Designing a minibinder against a bacterial pyrophosphokinase

The target is 2-amino-4-hydroxy-6-hydroxymethyldihydropteridine pyrophosphokinase from Gammaproteobacteria, an enzyme of folate biosynthesis. The binding site is a polar, highly charged surface made of helix, strand and loops, and the binder is an 85-residue helical protein. Everything said here about structures and binding comes from computed predictions, not measurements.

Target sequence: MTRCYIGLGSNLADPAGQLRSALDAMAEIAHTQLVESSPFYTSAPVGPGEQPDYVNAVAALDTDLSPEALLDALQSIENVHGRERTVRWGARTLDLDVLLFGNQTLETDRLSVPHPRIPERNFVLVPLADVAPDLVMPDGTPLRALLDQCPANRLHRL

Starting binder: MSEQERRLREVFEENKEEFREFARERLKDLGTDEAVIDEILEESLDTVIEKDPGFELDDDDQMFNRLLKQIEHNLDRYIEEKRRQ

Here is the predicted structure of the unmutated complex.
């Protein structure tokens, strides 16, 4: 089995519920095991009785699927959650990204691994460090170095 | 062409301005030409048709999401290529 890391995000109705449902579905992917998941994070404090605007997490999977077969399975999970009819572009019920697939570097028409947005986003880097604190990127860069270089954004654990 | 391919092309055309707005926002710091944006959108449609057969089971909202994911991927690649120049 190959260790991979999946970024999860949602910015639509009940985002934390969407992420929990996605994790349950990932545990059911054929030839795949859900090993661990991070806490859920939001980029802004949530007041009493409010829903967070965006919630993020990372999952660690072990899989015998190819990278494209894993992408297909993740896209099927996204499609089950659907999209509300009146939602503008960029707003999604559920977003699942392949961040890393073993120590491979892949650039295909459908998939880039490592995901190109990893170094730019504390809402990816922080939860990735929760599940893989000693991770070294395929190019030899330690995850901790990426965390130290990432622009400071407030991130709140739910 | 299949009925689902025709529907995917219709979803693409019906939402093309929304996809352009998404691309403009993503590329706002690069000063990118509208013709380049339209090329990226067309390439994204072609990739879904040719390389992502899951669209054959999609409804319209799922097709929109599939197209948007592919557009995002191609925009990321374009941004990375520009940073290397």
């Amino acid at each position: 089995m190959t260790r991979c890391y999946i970024g999860l995000g949602s910015n639509l109705a009940d985002p934390a519920g969407q992420l929990r449902s996605a994790l349950d579905a990932m545990a059911e992917i054929a030839h795949t095991q859900l090993v661990e998941s991070s806490p859920f994070y939001t980029s802004a404090p949530v007041g009493p009785g409010e829903q967070p605007d965006y919630v993020n997490a990372v999952a660690a999977l072990d899989t015998d699927l190819s990278p494209e077969a894993l992408l297909d399975a993740l896209q099927s999970i996204e499609n089950v959650h659907g999209r509300e009819r009146t939602v503008r572009w960029g707003a999604r019920t559920l977003d699942l990204d392949v961040l890393l697939f073993g120590n491979q570097t892949l650039e295909t028409d459908r998939l880039s691994v490592p995901h190109p947005r990893i170094p730019e986003r504390n809402f990816v880097l922080v939860p990735l460090a929760d599940v893989a604190p000693d991770l070294v990127m395929p190019d030899g860069t330690p995850l901790r170095a990426l965390l130290d270089q990432c622009p400071a954004n407030r991130l709140h654990r739910l | 062409m299949s009925e689902q391919e025709r529907r995917l092309r219709e979803v693409f055309e019906e939402n093309k301005e929304e996809f352009r707005e998404f691309a403009r926002e993503r590329l706002k710091d690069l000063g990118t030409d509208e013709a380049v944006i339209d090329e990226i959108l067309e390439e994204s449609l072609d990739t879904v048709i040719e390389k992502d057969p899951g669209f054959e089971l999609d409804d319209d909202d799922q097709m929109f999401n599939r197209l948007l994911k592919q557009i995002e991927h191609n925009l990321d690649r374009y941004i990375e290529e520009k940073r290397r120049q």

On the target, the site includes helical Q75, E78 and N79, strand residues D95 to D97, and a stretch from E107 to E120. The binder meets it mostly with its third helix. Each variant is compared with the baseline, the best design so far, and substitutions always refer to the binder.

We begin with R66A and H73W, and the modelled interface deteriorates sharply. In the baseline, both sit on the third helix: R66 hydrogen bonds to target Q75, while H73 rests against target residues D109 to S112 and hydrogen bonds to the backbone of T108 and D109. Alanine cannot reach Q75, and tryptophan may be too bulky for the histidine's place. The variant cannot be placed reliably on the target, and either substitution could be responsible.

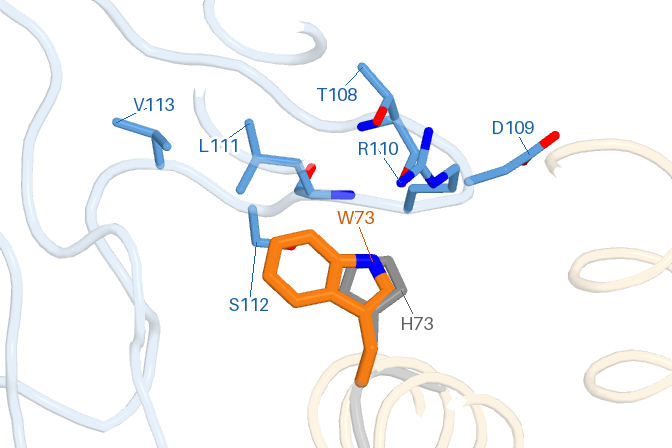
H73W overlaid on the baseline pose near target T108 to V113, with the old side chain gray, the new one orange and target residues blue. These views use one predicted model apiece and draw its polar contacts as dashes; a bond that most other predictions lack is treated as absent in the text.

N65Q with H73N scores far below the baseline, again with no dependable binding mode. Binder N65 lies against target R83, and glutamine lengthens it by one carbon. Asparagine at 73 can still hydrogen bond but lacks the ring. Both a larger and a smaller replacement have now fared badly, which suggests that histidine's shape matters, though neither is tested alone.

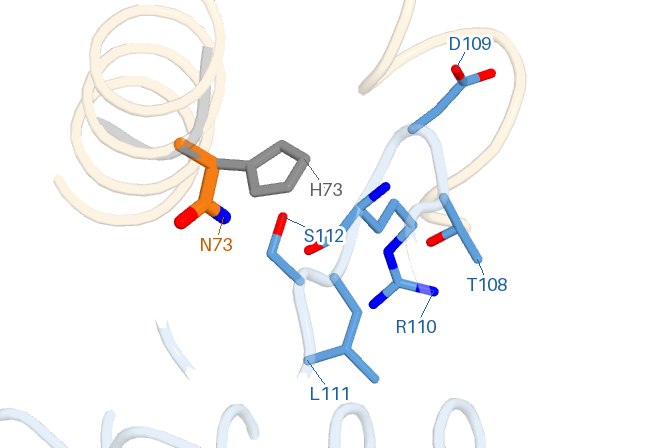
H73N overlaid on the baseline pose beside target T108 to S112.

K51D and D52P, where the second helix gives way to a loop, bring a predicted loss. Binder K51 forms a salt bridge with target D109, and D52 forms one with target R110. Afterwards, D51 only grazes R110 and P52 has no lasting contact. Reversing a charge beside D109 is a plausible cost. Binder F55 settles against the target's helix, but Q62 and R66 lose hydrogen bonds to it.

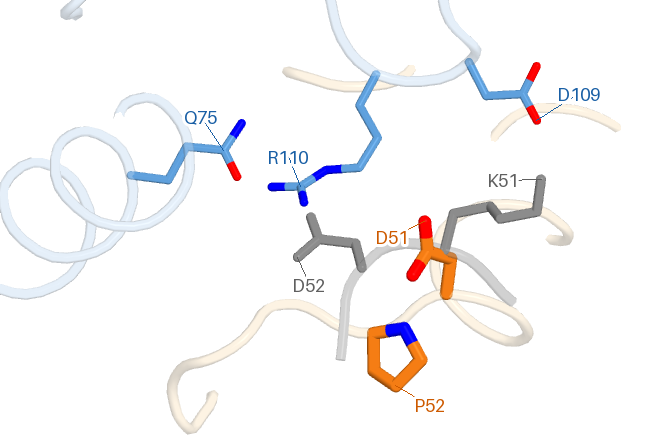
K51D and D52P with target Q75, D109 and R110.

With E72D and E80A, both on the third helix, the modelled interaction gets stronger. Binder E72 pairs with target R92 and R117 but also sits near the acidic D95. The shorter aspartate keeps the R117 bridge and gives up both the R92 bridge and the closeness to D95. Binder E80 touches target P116 and lies near E120, whereas alanine stays clear. Less repulsion between acids is a likely explanation, at either position or both. This pair enters the baseline.

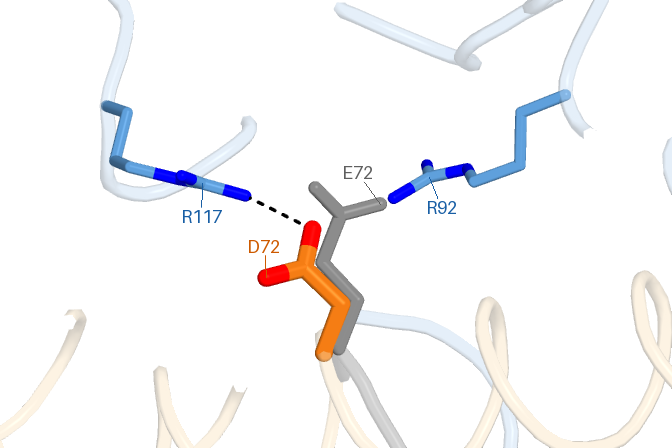
E72D with target R92 and R117.

N15K and R26L, in the first helix, rank worse. Position 15 makes no stable target contact before or after. Binder R26 sits near target R117, and leucine removes that like-charge pairing while hardly touching the target. Elsewhere, binder D58 loses its hydrogen bond to target N79 and R66 gains one. The contacts offer no clear explanation, but they show that removing a like charge does not guarantee a gain.

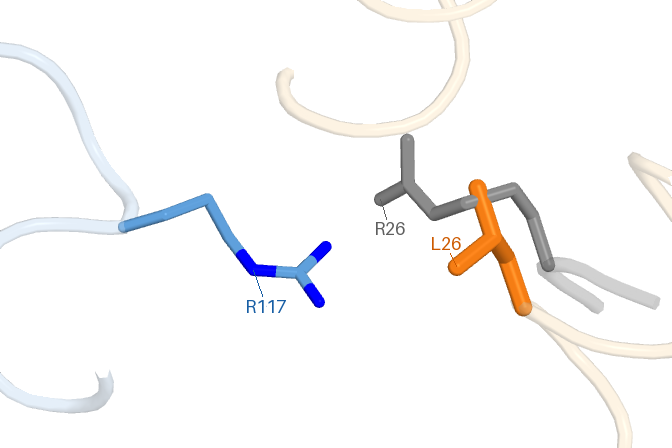
R26L beside target R117.

A large predicted loss follows from D59S and D76Q, and the binder's placement becomes uncertain. Loop residue D59 has no regular partner on the target. Binder D76, on the third helix, rests against target P116 and forms a salt bridge with R117. Glutamine is longer and neutral, so the missing charge pair is the likelier cause.

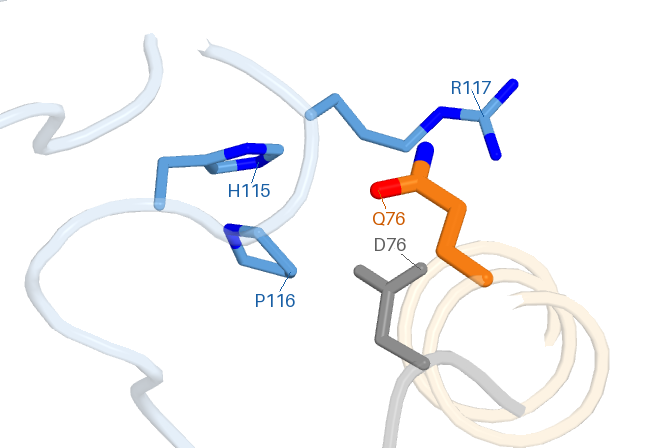
D76Q with target H115, P116 and R117.

The combination of T47S, K69L and D72P ranks far worse and yields no trustworthy complex. Binder T47, on the second helix, touches target D109, and serine removes its methyl group. Binder K69 reaches into the acidic cluster of target E78, D95 and D97 and hydrogen bonds to the backbone of L96, none of which leucine can do. Proline at 72 removes an acidic partner for target R117 and probably distorts the third helix. The blame cannot be divided among them.

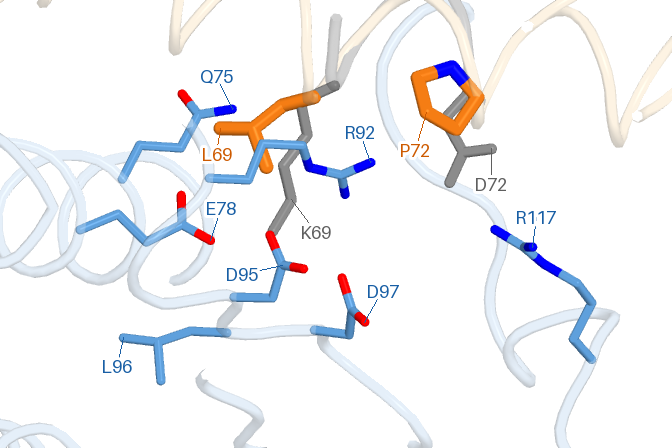
K69L and D72P overlaid on the baseline pose, with target residues including E78, D95, D97 and R117.

When E18K is paired with R66W, the modelled interface deteriorates badly, leaving no credible pose. Binder E18, in the first helix, lies against target W89, and lysine reverses its charge next to an arginine-rich loop. Tryptophan at 66 replaces the flexible arginine that bonds to target Q75 with a rigid, bulky ring. Either could disrupt the fit.

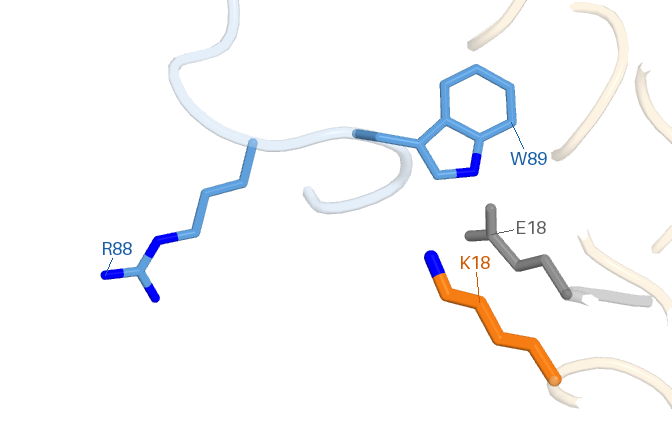
E18K near target R88 and W89.

D52K and D58L, in the loop before the third helix, score below the baseline. Lysine at 52 loses the salt bridge to target R110, and leucine at 58 trades a hydrogen bond with target N79 for a glancing contact. Binder E56 picks up a bond to N79, but K51 loses its bridge to target D109. That bridge also disappears with K51D and D52P, so it may contribute to both losses.

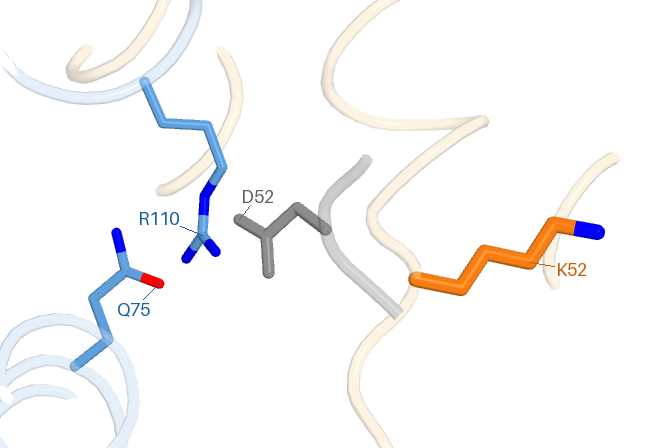
D52K with target Q75 and R110.

G54F and D58Y, in the same loop, give a predicted gain. Glycine at 54 has no consistent target contact, while phenylalanine lies across target D72, Q75 and S76. Tyrosine at 58 only brushes target N79. Binder R66 now rests on target Q75, forms a salt bridge with E78 and hydrogen bonds to N79. The new surface covered by F54 and the better-engaged arginine probably explain the result, although neither substitution is isolated. Binder D52 loses its contacts with target R110, so those appear dispensable. Both substitutions are carried forward.

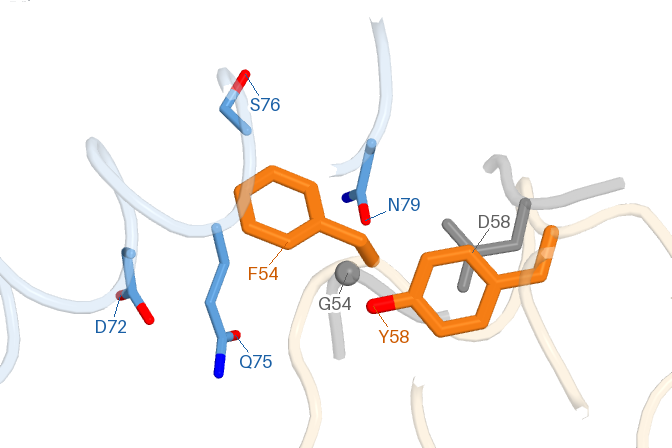
G54F and D58Y with target D72, Q75, S76 and N79.

D61E with K69A falls far below the new baseline, and no pose is predicted with confidence. Binder D61, at the start of the third helix, makes only a faint contact with target T86, and glutamate keeps its charge. Alanine at 69 removes the amine that pairs with target E78 and D97 and bonds to the L96 backbone. Together with the earlier leucine, this points to a need for positive charge here.

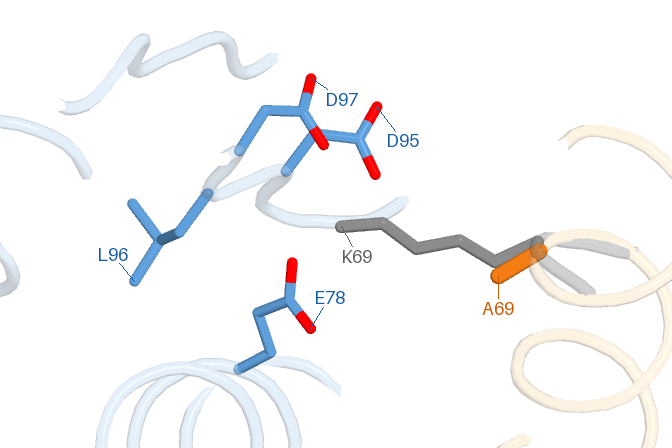
K69A overlaid on the baseline pose with target E78, D95, L96 and D97.

The modelled interaction gets much weaker with R66L and R77K. Leucine at 66 loses the polar links to target E78 and N79 and scarcely meets Q75. Binder R77, further along the third helix, bridges to target E107 and D109, while lysine only skims them. Charge alone may not replace arginine's reach and broad hydrogen-bonding head. Binder F54 also slips off target Q75 and S76, and a new bridge from binder D61 to target R85 does not make up the difference.

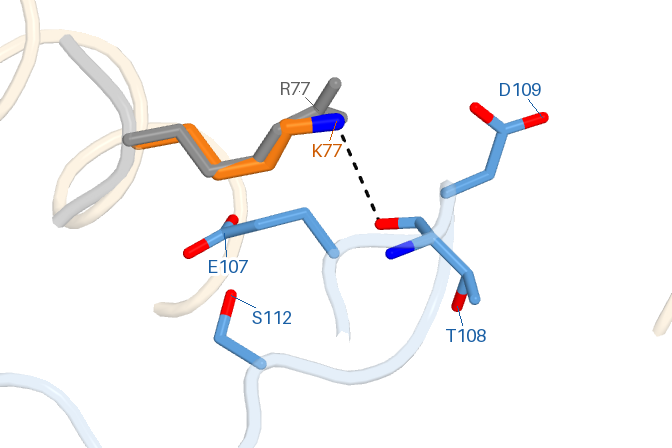
R77K with target E107, T108, D109 and S112.

Y58W and D76N produce a steep predicted loss. Tryptophan at 58 is as marginal a partner for target N79 as tyrosine. Asparagine at 76 still lies against target P116 and R117 but cannot form the salt bridge. Binder D72 loses its own bridge to R117, and F54 loses contact with target Q75 and S76. Since asparagine closely matches aspartate in shape, and glutamine also appears in a poor variant, the negative charge is probably what counts.

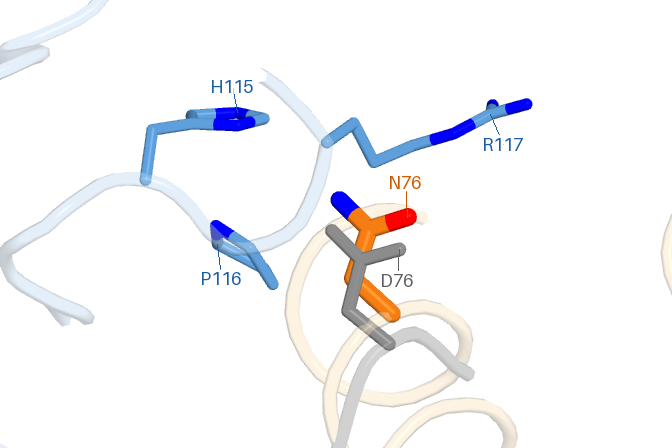
D76N with target H115, P116 and R117.

For T47V, R66Q and N74Y together, the modelled interface deteriorates. Valine at 47 touches target D109 just as threonine does, and tyrosine at 74 loses asparagine's faint contact with it. Glutamine at 66 hydrogen bonds to target Q75 but gives up E78 and N79. Binder K69 also loses its links to target L96 and D97, and R77 its bridge to E107. These losses seem to outweigh new hydrogen bonds elsewhere.

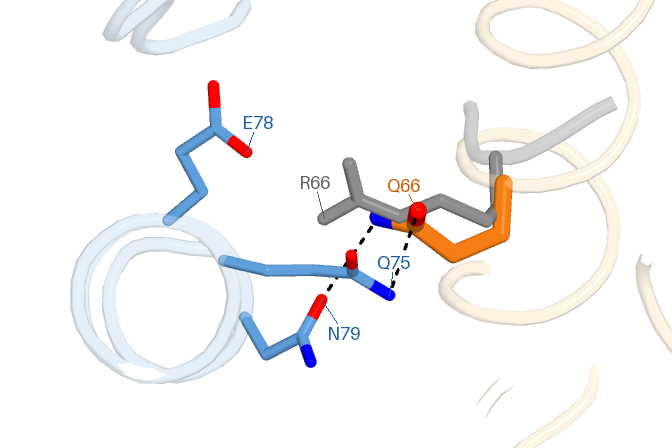
R66Q with target Q75, E78 and N79.

V11F, T47V and L57S rank better and join the baseline. Neither position 11, in the first helix, nor loop position 57 holds a target contact before or after. Valine at 47 again touches target D109, and binder R77 gains a hydrogen bond to the backbone of target T108. The contacts explain little, and the gain may come from within the binder's fold. The result does suggest that T47V was not the main problem in the previous variant.

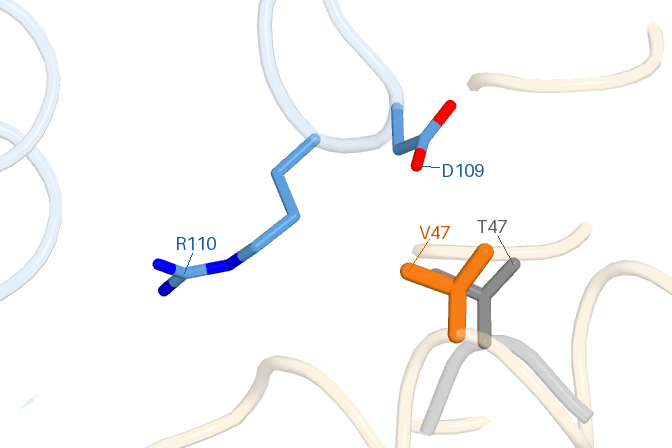
T47V with target D109 and R110.

This is the best design overall, ranking far better than the start with a confidently predicted interface. It carries V11F, T47V, G54F, L57S, D58Y, E72D and E80A.

Final binder: MSEQERRLREFFEENKEEFREFARERLKDLGTDEAVIDEILEESLDVVIEKDPFFESYDDDQMFNRLLKQIDHNLDRYIAEKRRQ

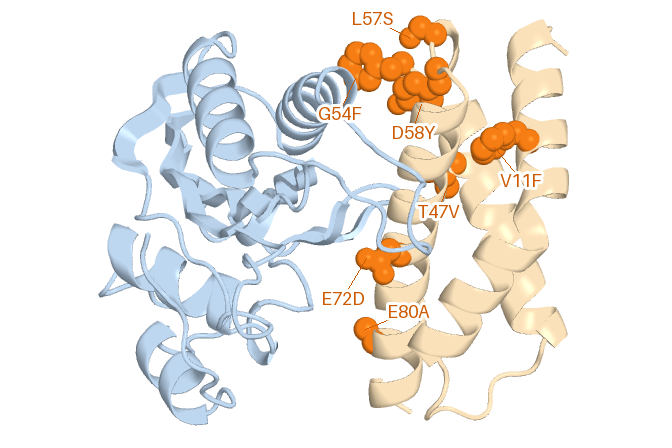
The final complex, with the target pale blue, the binder pale orange and side chains that differ from the start as orange spheres.

The predictions favor a binder whose third helix matches the target's charges closely. That means arginine at 66 for target Q75, E78 and N79, lysine at 69 for the cluster of E78, D95 and D97, and arginine at 77 for T108 and D109. Short acids at 72 and 76 suit target R117, and histidine at 73 fits along target T108 to S112. Outside that helix, the favored design has lysine at 51 facing target D109 and an aromatic ring at 54 covering the target's helix.

Because substitutions always come in groups, these preferences are inferences. They argue against neutralizing binder positions 66, 69 or 76, resizing H73, putting proline in the third helix, or crowding acids against target D95 and E120. Even conservative swaps at the charged positions deserve caution, while peripheral positions such as 11, 57 and 80 appear to leave more room for change.